# Side-chain swaps in an antibody Fv against a HalOD1 domain

Target, a HalOD1 output domain-containing protein from Salinigranum: MADSDRHAVDGEPRQYSRDTTSPCSHAIVSAVATHLDCSPLDLEPLYLRVDPDALDALVDRQTGDTRTLSVSFGFAGCTVDADRHRIHVARDADTTLPDH

Starting Fv, heavy chain (HC) then light chain (LC): VH: QVQLPESGPRLVKPSETLSLTCSVSGESITSDGYGWTWIRQHPGKGLEWIGNIYPGEIKVYSPSLKTRLTISIDTSKNQFYLRLNSATAADTAVYYCARALVLRLARRNLNISMDVWGQGTTVTVSS VL: DIVMTQSPLSLPVTPGEPASISCRSSQSLLDKDGNNFLDWYLQKPGQSPQLLIYLASKRASGVPDRFSGSGSGTYFTLKISRVEAEDVGVYYCMQSYPFPFTFGQGTKVEIK

Predicted starting complex, target first:
């Protein structure tokens, strides 16, 4: 039952696992592009919303496997909640796909 | 002369929402290099960080409070807010707002310290 | 969460003499660049906290040079070289390295 199409249900929240060897900012762009079923190149640049280096500093500083802090912000018509291990993405109710 | 007076109801009933306002004067809440912080001080337990909000509505919440917590900002009023749902007696505390000084140490390295604090407001959760 | 432990919890002092407060963290606060993410705050009687020291050793603006911070990793010290009457209050350490930010339980400094 393999299907190479991945479709997020419009407006349905979804969690995406992340590899902690890459910066949180890169994982966020990938997760949002997957959620919106588009290329990362179709998204507005992340830096228009948040400083990606500051975001990486905040999220990736966490140590161990204990309770993690999450950062929440809006990006590309989605609400993003990111911690060291997961990216949670929920499409805002009146948002269309980015124009690019 | 940055000042951060806190305001809101001093008595909250259990299960209701605790709501506070921090009014920022003496500078714009959107000034570069700053975030805006809520901290509380429990009787007999000391200080607890609640969360930060930054320009662009970027939010960082204490994990222990995250499921009940909303921090928001209104740049036109130069204010930021605390909402804590489903209040219990454990939420009784003095609540402070504070300015978080964000100092960039390196490309991906920051120091965050609370360099200006409000005077504090006592909130009691009791029936 | 990183537990911050202060000692002593109560510190009676004589004006003009030195005072020292220690703070121990349950995990290292030292990052790969050599920074120690440790703040000291003072809450004077009837007032809100005020920042004294950040990055373990840097004095905040307007803080007198009789206050100094030192230490690295898991053990930190705040020293007051000559205590003045205005220095009474509760001193808190706080770590800001891994979230959530956490405070020590406080050290009450009072004139004996």
């Amino acid at each position: 039952m393999a299907d190479s199409d991945r479709h997020a249900v419009d407006g349905e929240p979804r969690q995406y696992s992340r590899d902690t060897t890459s910066p949180c900012s890169h994982a966020i762009v990938s997760a949002v592009a997957t959620h919106l079923d588009c290329s990362p190149l179709d998204l507005e640049p992340l830096y228009l919303r948040v400083d990606p280096d500051a975001l990486d500093a905040l999220v990736d500083r966490q140590t161990g496997d204990t309770r993690t802090l999450s950062v929440s912000f809006g990006f590309a018509g989605c609400t993003v909640d990111a911690d060291r291990h997961r990216i949670h993405v929920a499409r805002d109710a009146d948002t269309t796909l980015p124009d690019h | 002369q940055v000042q951060l007076p806190e305001s809101g109801p001093r008595l909250v009933k259990p299960s209701e929402t605790l709501s506070l306002t921090c009014s920022v004067s003496g500078e714009s809440i959107t000034s570069d290099g700053y975030g805006w912080t809520w901290i509380r001080q429990h009787p007999g337990k000391g200080l607890e960080w609640i969360g930060n909000i930054y320009p662009g509505e970027i939010k960082v919440y204490s994990p222990s409070l995250k499921t009940r917590l909303t921090i928001s900002i209104d740049t036109s009023k130069n204010q930021f807010y605390l909402r804590l749902n489903s209040a219990t007696a454990a939420d009784t505390a003095v609540y402070y707002c504070a300015r978080a000084l964000v100092l960039r140490l390196a490309r991906r390295n920051l120091n965050i310290s609370m360099d200006v604090w409000g005077q504090g407001t006592t909130v009691t959760v009791s029936s | 969460d990183i537990v911050m432990t202060q000692s002593p919890l109560s510190l009676p002092v004589t004006p003009g003499e030195p005072a020292s407060i220690s703070c121990r963290s349950s995990q290292s606060l030292l990052d790969k660049d050599g920074n120690n993410f440790l703040d000291w705050y003072l809450q004077k009687p009837g007032q809100s906290p005020q920042l004294l020291i950040y990055l373990a050793s840097k004095r905040a603006s307007g803080v007198p040079d009789r206050f100094s911070g030192s230490g690295s990793g898991t053990y930190f010290t705040l020293k007051i070289s000559r205590v003045e009457a205005e220095d009474v209050g509760v001193y808190y350490c706080m770590q800001s390295y891994p979230f959530p930010f956490t405070f020590g339980q406080g050290t009450k400094v009072e004139i004996k």

The site combined a helical stretch of the target, from Asp53 to Arg61, with nearby loops and a strand around Ser72. HC CDR-H2 lay along the strand, CDR-H3 faced the helix and its aspartates, and the LC gathered near Arg61. Numbering runs sequentially along each chain, and residues without an HC or LC label belong to the target.

All structures and binding effects here are computed estimates that would take experiments to confirm. Each variant was built on, and compared with, the baseline, meaning the best design up to that point.

## 1. HC 107 and LC 97

The first variant had phenylalanine in place of HC Arg107, which formed a salt bridge with Asp53, and lysine in place of LC Tyr97, which packed against Arg61. It came out ahead in the prediction, and both swaps entered the baseline.

HC Phe107 found no steady partner, while LC Lys97 made a backbone hydrogen bond to Arg61. HC Tyr54 gained contact with Leu58, and HC Ile58 with Leu55. That added hydrophobic packing may have helped, but neither swap was tested alone.

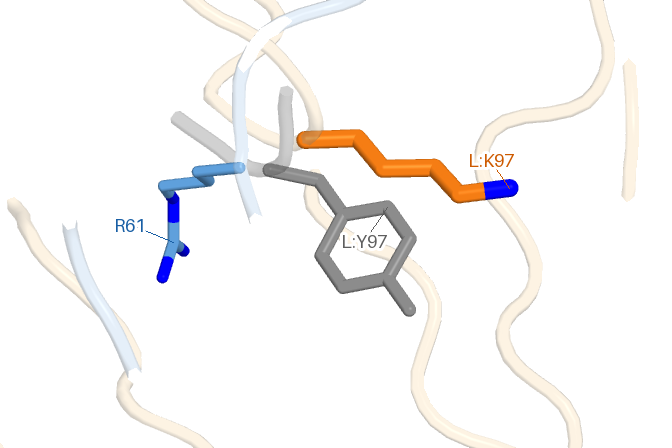
Lysine in place of LC Tyr97 beside Arg61, with the old side chain gray, the new one orange and the target blue. These views use one predicted model apiece and draw its polar contacts as dashes; the text goes by what most predictions agree on, which may be fewer bonds.

## 2. HC 56 and HC 58

Phenylalanine went in place of HC Gly56, which grazed Arg49 and Val50, and valine in place of HC Ile58, which packed against Val50, Leu55, Leu58 and Phe73. The pair scored far below the baseline.

No reliable binding arrangement emerged. The ring may have crowded a tight spot, or valine may have underfilled the hydrophobic patch.

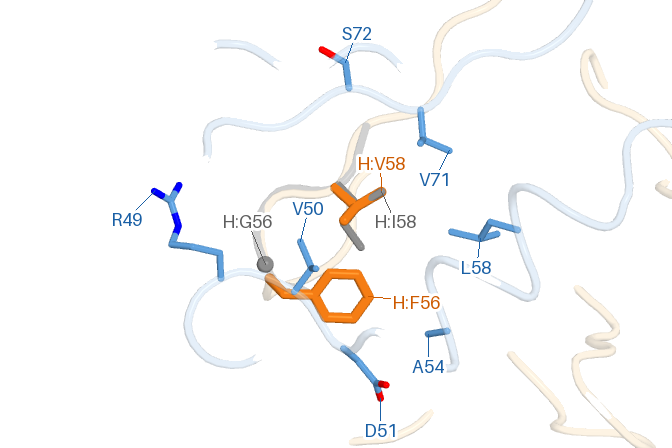
Phenylalanine in place of HC Gly56 and valine in place of HC Ile58, near Arg49, Val50 and Leu58.

## 3. HC 109 and LC 99

This variant carried glutamine in place of HC Asn109, which brushed Arg61, and tryptophan in place of LC Phe99, which packed against Leu58 and Arg61 and shared a backbone hydrogen bond with the latter. It came out behind.

HC Gln109 only skimmed Ala57. LC Trp99 kept the packing but hydrogen-bonded to the Leu58 backbone instead. HC Glu57 gained a salt bridge with Arg49, while HC Tyr61 lost its backbone pairing with Ser70. Possibly the larger ring nudged the Fv away from the strand.

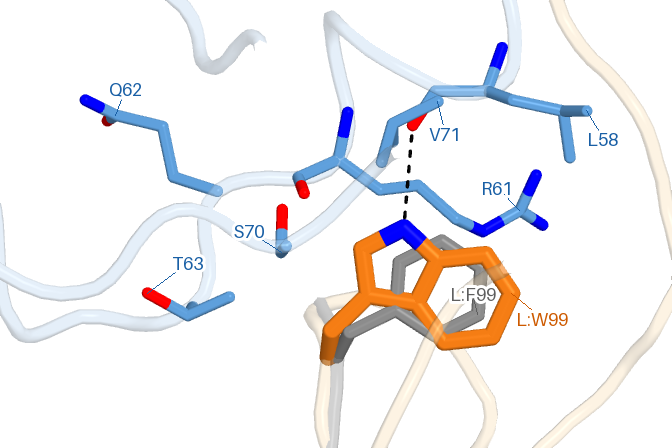
Tryptophan in place of LC Phe99, among Leu58, Arg61 and Ser70.

## 4. LC 98

Serine was tried in place of LC Pro98, which rested on Thr63. The prediction came out about level, and the baseline stayed.

LC Ser98 made only glancing contact with Arg61 and Thr63. HC Leu110 traded Leu58 for Ala54, and LC Lys97 lost its bond to Arg61. Apparently neither that bond nor the proline's packing was essential.

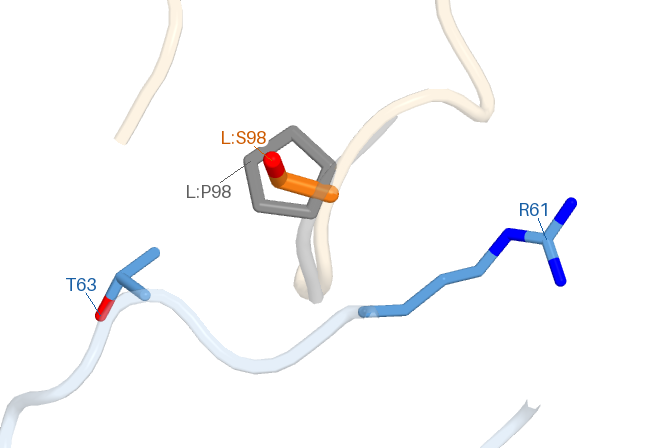
Serine in place of LC Pro98, next to Arg61 and Thr63.

## 5. HC 58

Glutamine was put in place of HC Ile58, the residue nestled among Val50, Leu55, Leu58 and Phe73. This variant fell far behind.

The Fv could not be placed with confidence. Burying an amide among hydrocarbons costs it its hydrogen bonds to water, which probably explains why this one swap was so damaging.

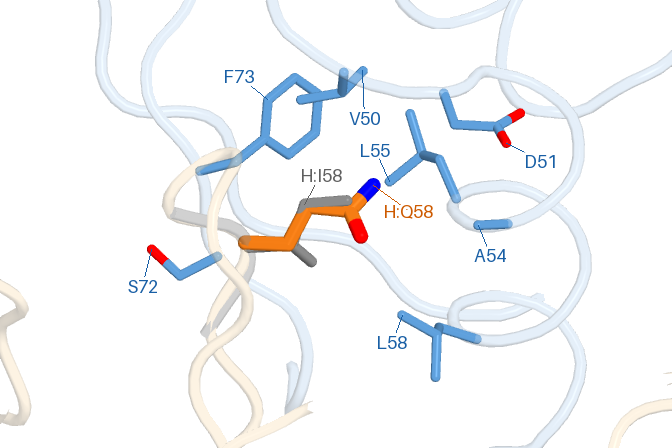
Glutamine in place of HC Ile58, overlaid on the baseline pose with Val50, Leu55, Leu58 and Phe73.

## 6. HC 54 and HC 104

Lysine in place of HC Tyr54, which leaned on Leu58, came with aspartate in place of HC Arg104, the salt-bridge partner of Asp51. Together they scored far below the baseline.

The modelled complex was too uncertain to read. Aspartate would be expected to repel Asp51, and lysine brings charge to a hydrophobic contact, so either could have been responsible.

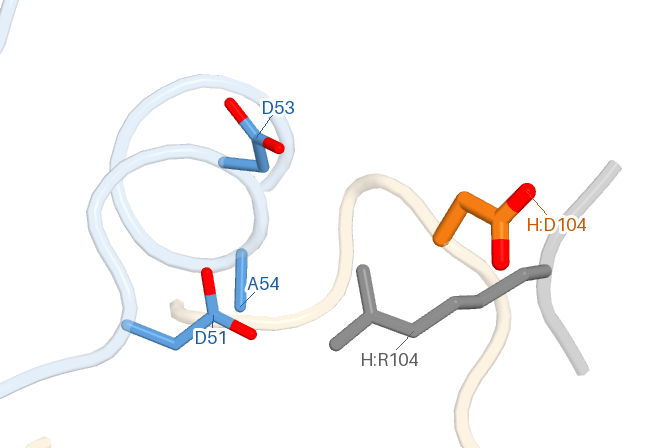
Aspartate in place of HC Arg104, overlaid on the baseline pose near Asp51 and Asp53.

## 7. HC 59 and HC 108

Here proline stood in place of HC Lys59, whose backbone paired with that of Ser72, and glycine in place of HC Arg108, which formed a salt bridge with Asp53. The variant came out far behind, without a dependable binding mode.

Proline has no backbone NH and fits strand pairing poorly, while glycine offers an aspartate no counter-charge. Two separate anchors may have gone at once.

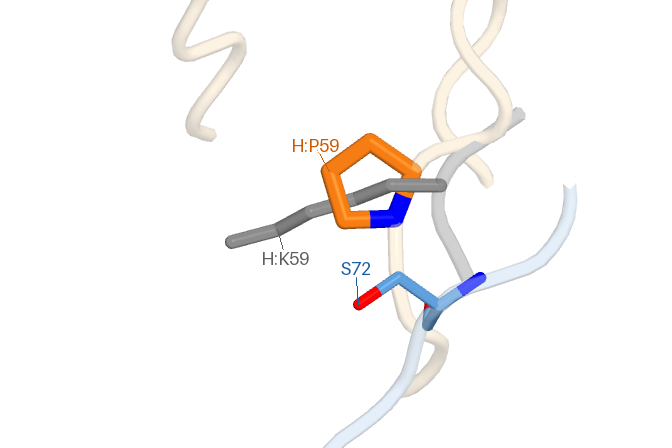
Proline in place of HC Lys59, overlaid on the baseline pose beside Ser72.

## 8. HC 54 and HC 110

Isoleucine went in place of HC Tyr54, and methionine in place of HC Leu110. Both old residues touched Leu58, and HC Leu110 also covered Ala57 and made a backbone hydrogen bond to Arg61. The prediction put this variant far below the baseline.

It had no convincing docked structure. Both new side chains were hydrophobic, which suggests that shape also mattered around Leu58.

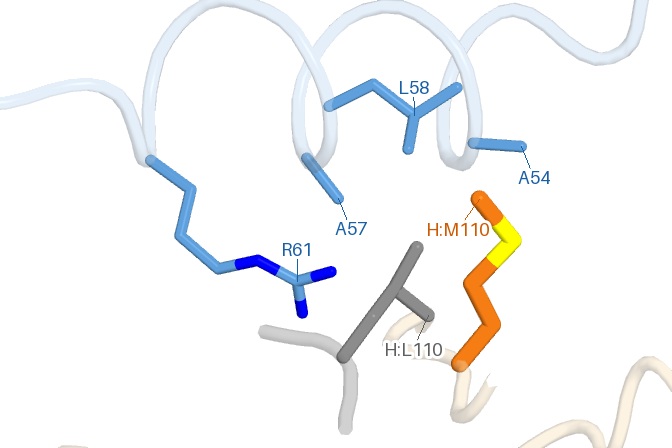
Methionine in place of HC Leu110, with Ala54, Ala57, Leu58 and Arg61.

## 9. HC 56 and LC 99

The swaps were alanine in place of HC Gly56, at the edge of Arg49 and Val50, and tyrosine in place of LC Phe99, which lay on Leu58 and Arg61. The result was far behind the baseline.

No trustworthy placement was found. The CDR-H2 turn may need a backbone shape that only glycine adopts easily, or the new hydroxyl may have been buried without a partner.

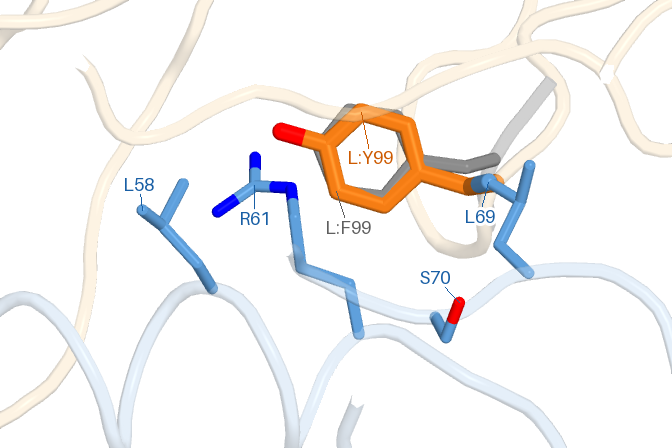
Tyrosine in place of LC Phe99, near Leu58, Arg61 and Leu69.

## 10. HC 108 and HC 109

This variant had tyrosine in place of HC Arg108, paired with Asp53, and lysine in place of HC Asn109, which just reached Arg61. It scored far below the baseline, and its position on the target was unresolved.

The swaps removed a positive charge beside an aspartate and added one near an arginine, both plausibly unfavorable.

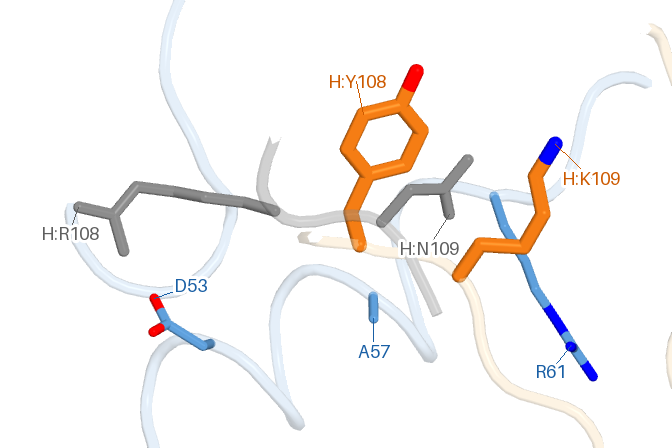
Tyrosine in place of HC Arg108 and lysine in place of HC Asn109, with Asp53, Ala57 and Arg61.

## 11. HC 56 and LC 96

Phenylalanine in place of HC Gly56, near Arg49 and Val50, was combined with tyrosine in place of LC Ser96, whose backbone hydrogen-bonded to Arg61. This combination came out far behind.

The prediction settled on no clear complex. Aromatic rings at two formerly small positions may have needed more room than was available.

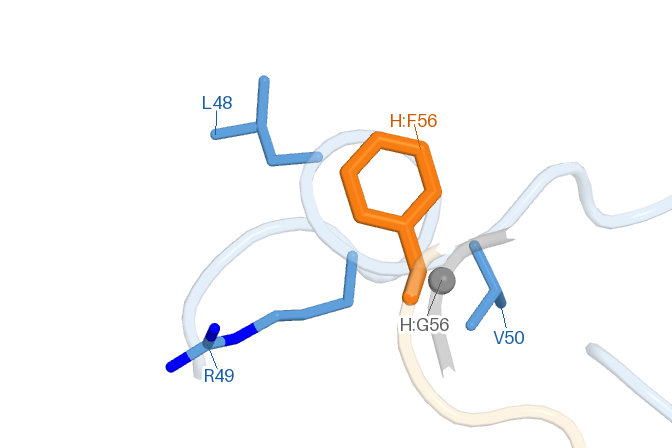
Phenylalanine in place of HC Gly56, overlaid on the baseline pose by Leu48, Arg49 and Val50.

## 12. LC 96

Proline was put in place of LC Ser96, a backbone hydrogen-bond partner of Arg61. It scored below the baseline.

The bond survived, presumably through the carbonyl oxygen, and HC Lys66 lost its packing against Leu69. That distant change does not readily explain the drop, though proline may have strained CDR-L3.

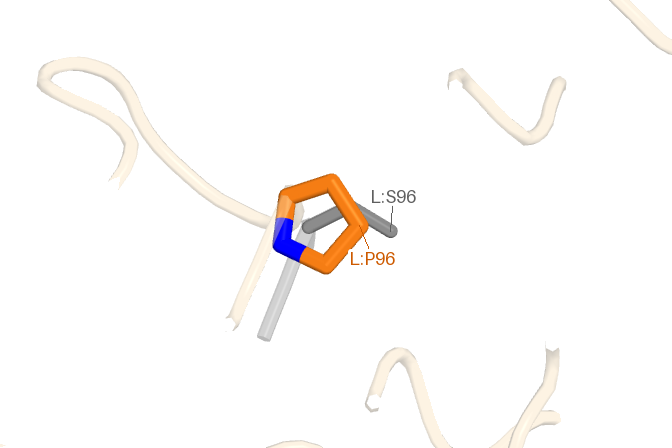
Proline in place of LC Ser96, with no target residue close enough to be drawn.

## 13. HC 58

Threonine went in place of HC Ile58, which filled the patch formed by Val50, Leu55, Leu58 and Phe73. The variant landed far behind, with no credible binding geometry.

Threonine is branched like isoleucine, but smaller and polar. Alongside the glutamine result, and consistent with the valine-containing variant, this suggested a need for a full-sized hydrophobic side chain.

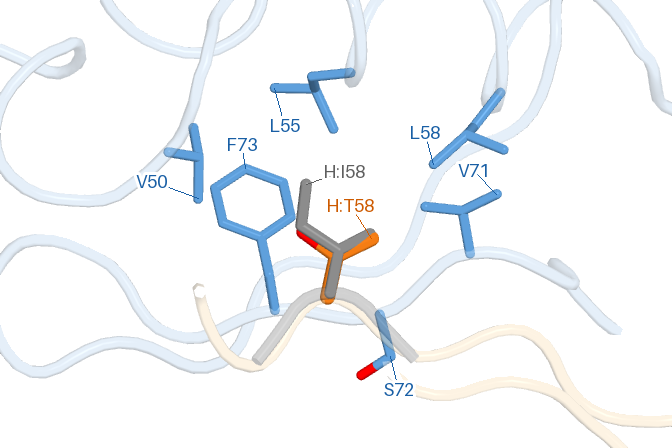
Threonine in place of HC Ile58, overlaid on the baseline pose among Val50, Leu55, Leu58 and Phe73.

## 14. LC 98 and LC 99

Aspartate stood in place of LC Pro98, which touched Thr63, and leucine in place of LC Phe99, which sat against Leu58 and Arg61. The pair scored far below the baseline.

The Fv shifted on the target. LC Asp98 only grazed Thr63 and Thr68, while LC Leu99 packed against Leu69 and paired with the Thr68 backbone. HC Tyr61 lost its bond to Ser70, and HC Lys66 lost hold of Leu69. The aromatic ring may have helped fix the original orientation, although the aspartate could also have disturbed it.

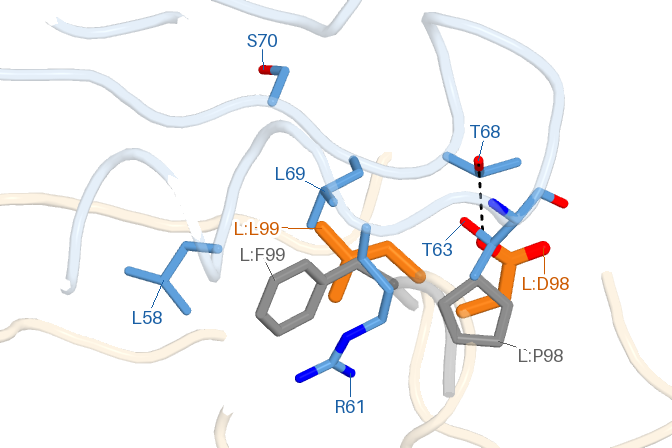
Aspartate in place of LC Pro98 and leucine in place of LC Phe99, with Arg61, Thr63, Thr68 and Leu69.

## 15. HC 56 and LC 37

Arginine in place of HC Gly56, which skirted Arg49 and Val50, accompanied isoleucine in place of LC Phe37, which lightly touched Arg61. This variant came out far behind.

Its docking was unreliable, perhaps because arginine added bulk and like charge beside Arg49. Every replacement of HC Gly56 had now fared this way, though always with a second swap.

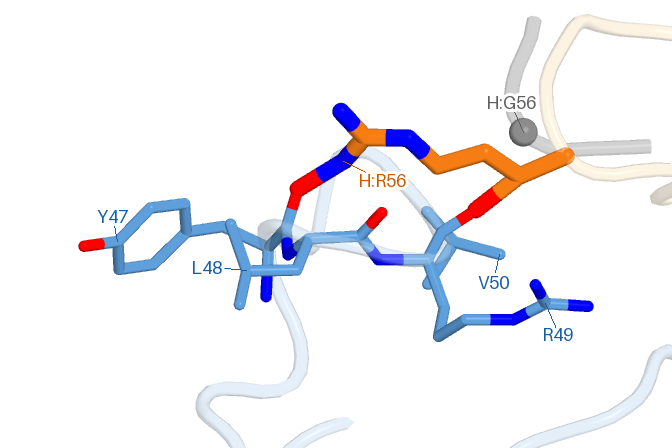
Arginine in place of HC Gly56, near Tyr47, Arg49 and Val50.

## 16. HC 54

Phenylalanine was tried in place of HC Tyr54, whose side chain packed against Leu58. It came out ahead in the prediction and became the baseline.

HC Phe54 kept that contact. Nearby, HC Ile58 reached Val71 and HC Pro63 reached Leu69, while HC Tyr61 lost its backbone bond to Ser70. Removing the hydroxyl probably made the ring easier to bury. The lysine and isoleucine variants had both lacked a ring here.

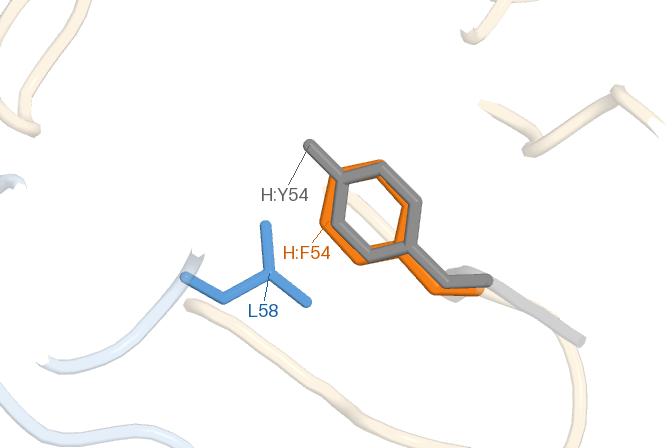
Phenylalanine in place of HC Tyr54, against Leu58.

## 17. HC 107 and LC 98

Arginine returned in place of HC Phe107, which had no steady contact, and serine went in place of LC Pro98, which by then only brushed Arg61, Gln62 and Thr63. The variant scored above the baseline, and both swaps were kept.

HC Arg107 regained its salt bridge with Asp53, LC Ser98 stayed peripheral, and HC Tyr61 paired with Ser70 again. Since serine alone had been neutral on an earlier baseline, the restored charge was the likelier contributor, though it was never isolated.

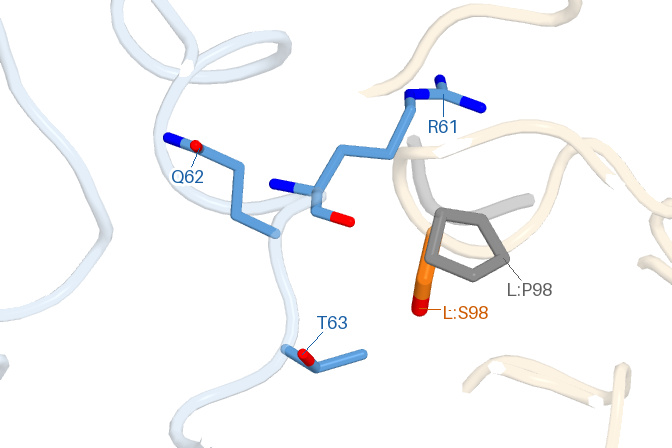
Serine in place of LC Pro98, beside Arg61, Gln62 and Thr63.

## The resulting design

Variant 17 was the best overall and scored far above the start, with a moderately confident predicted interface. Its net changes were HC Phe54, LC Lys97 and LC Ser98.

Final sequence: VH: QVQLPESGPRLVKPSETLSLTCSVSGESITSDGYGWTWIRQHPGKGLEWIGNIFPGEIKVYSPSLKTRLTISIDTSKNQFYLRLNSATAADTAVYYCARALVLRLARRNLNISMDVWGQGTTVTVSS VL: DIVMTQSPLSLPVTPGEPASISCRSSQSLLDKDGNNFLDWYLQKPGQSPQLLIYLASKRASGVPDRFSGSGSGTYFTLKISRVEAEDVGVYYCMQSKSFPFTFGQGTKVEIK

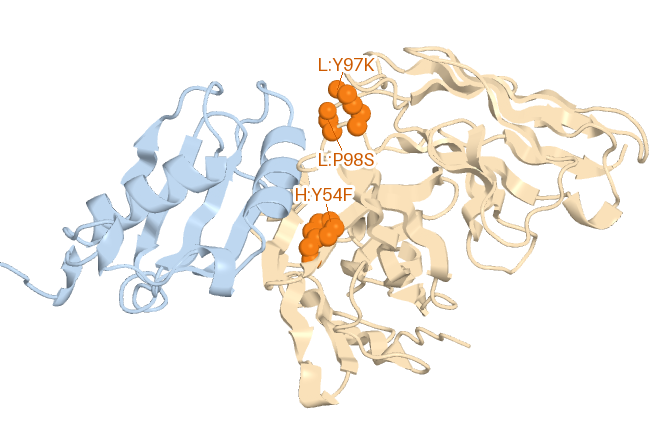
The whole final complex, with the target pale blue, the Fv pale orange and the side chains that differ from the start as orange spheres.

## What this target wants from a binder

The predictions favored a closely fitted hydrophobic center around Leu58. HC Ile58 had the clearest support, covering Val50, Leu55, Leu58 and Phe73, where either polar replacement alone was very costly. Phenylalanine suited HC 54 better than tyrosine. HC Leu110 and LC Phe99 completed the cluster, although their replacements were only tested in pairs.

Along the acidic edge, the preferred design offered arginines: HC Arg104 to Asp51, HC Arg107 to Asp53, and HC Arg108 to Asp53 and Asp56. HC Lys66 likewise met Asp81. Backbone hydrogen bonds joined HC Lys59 and HC Tyr61 to Ser72 and Ser70, and HC Leu110 and LC Phe99 to Arg61.

The predictions argued against polar residues at HC 58 and proline at LC 96. Less directly, they discouraged any side chain at HC 56, proline at HC 59, and losing the positive charge at HC 104 or HC 108. LC 98 had some latitude, accepting either proline or serine.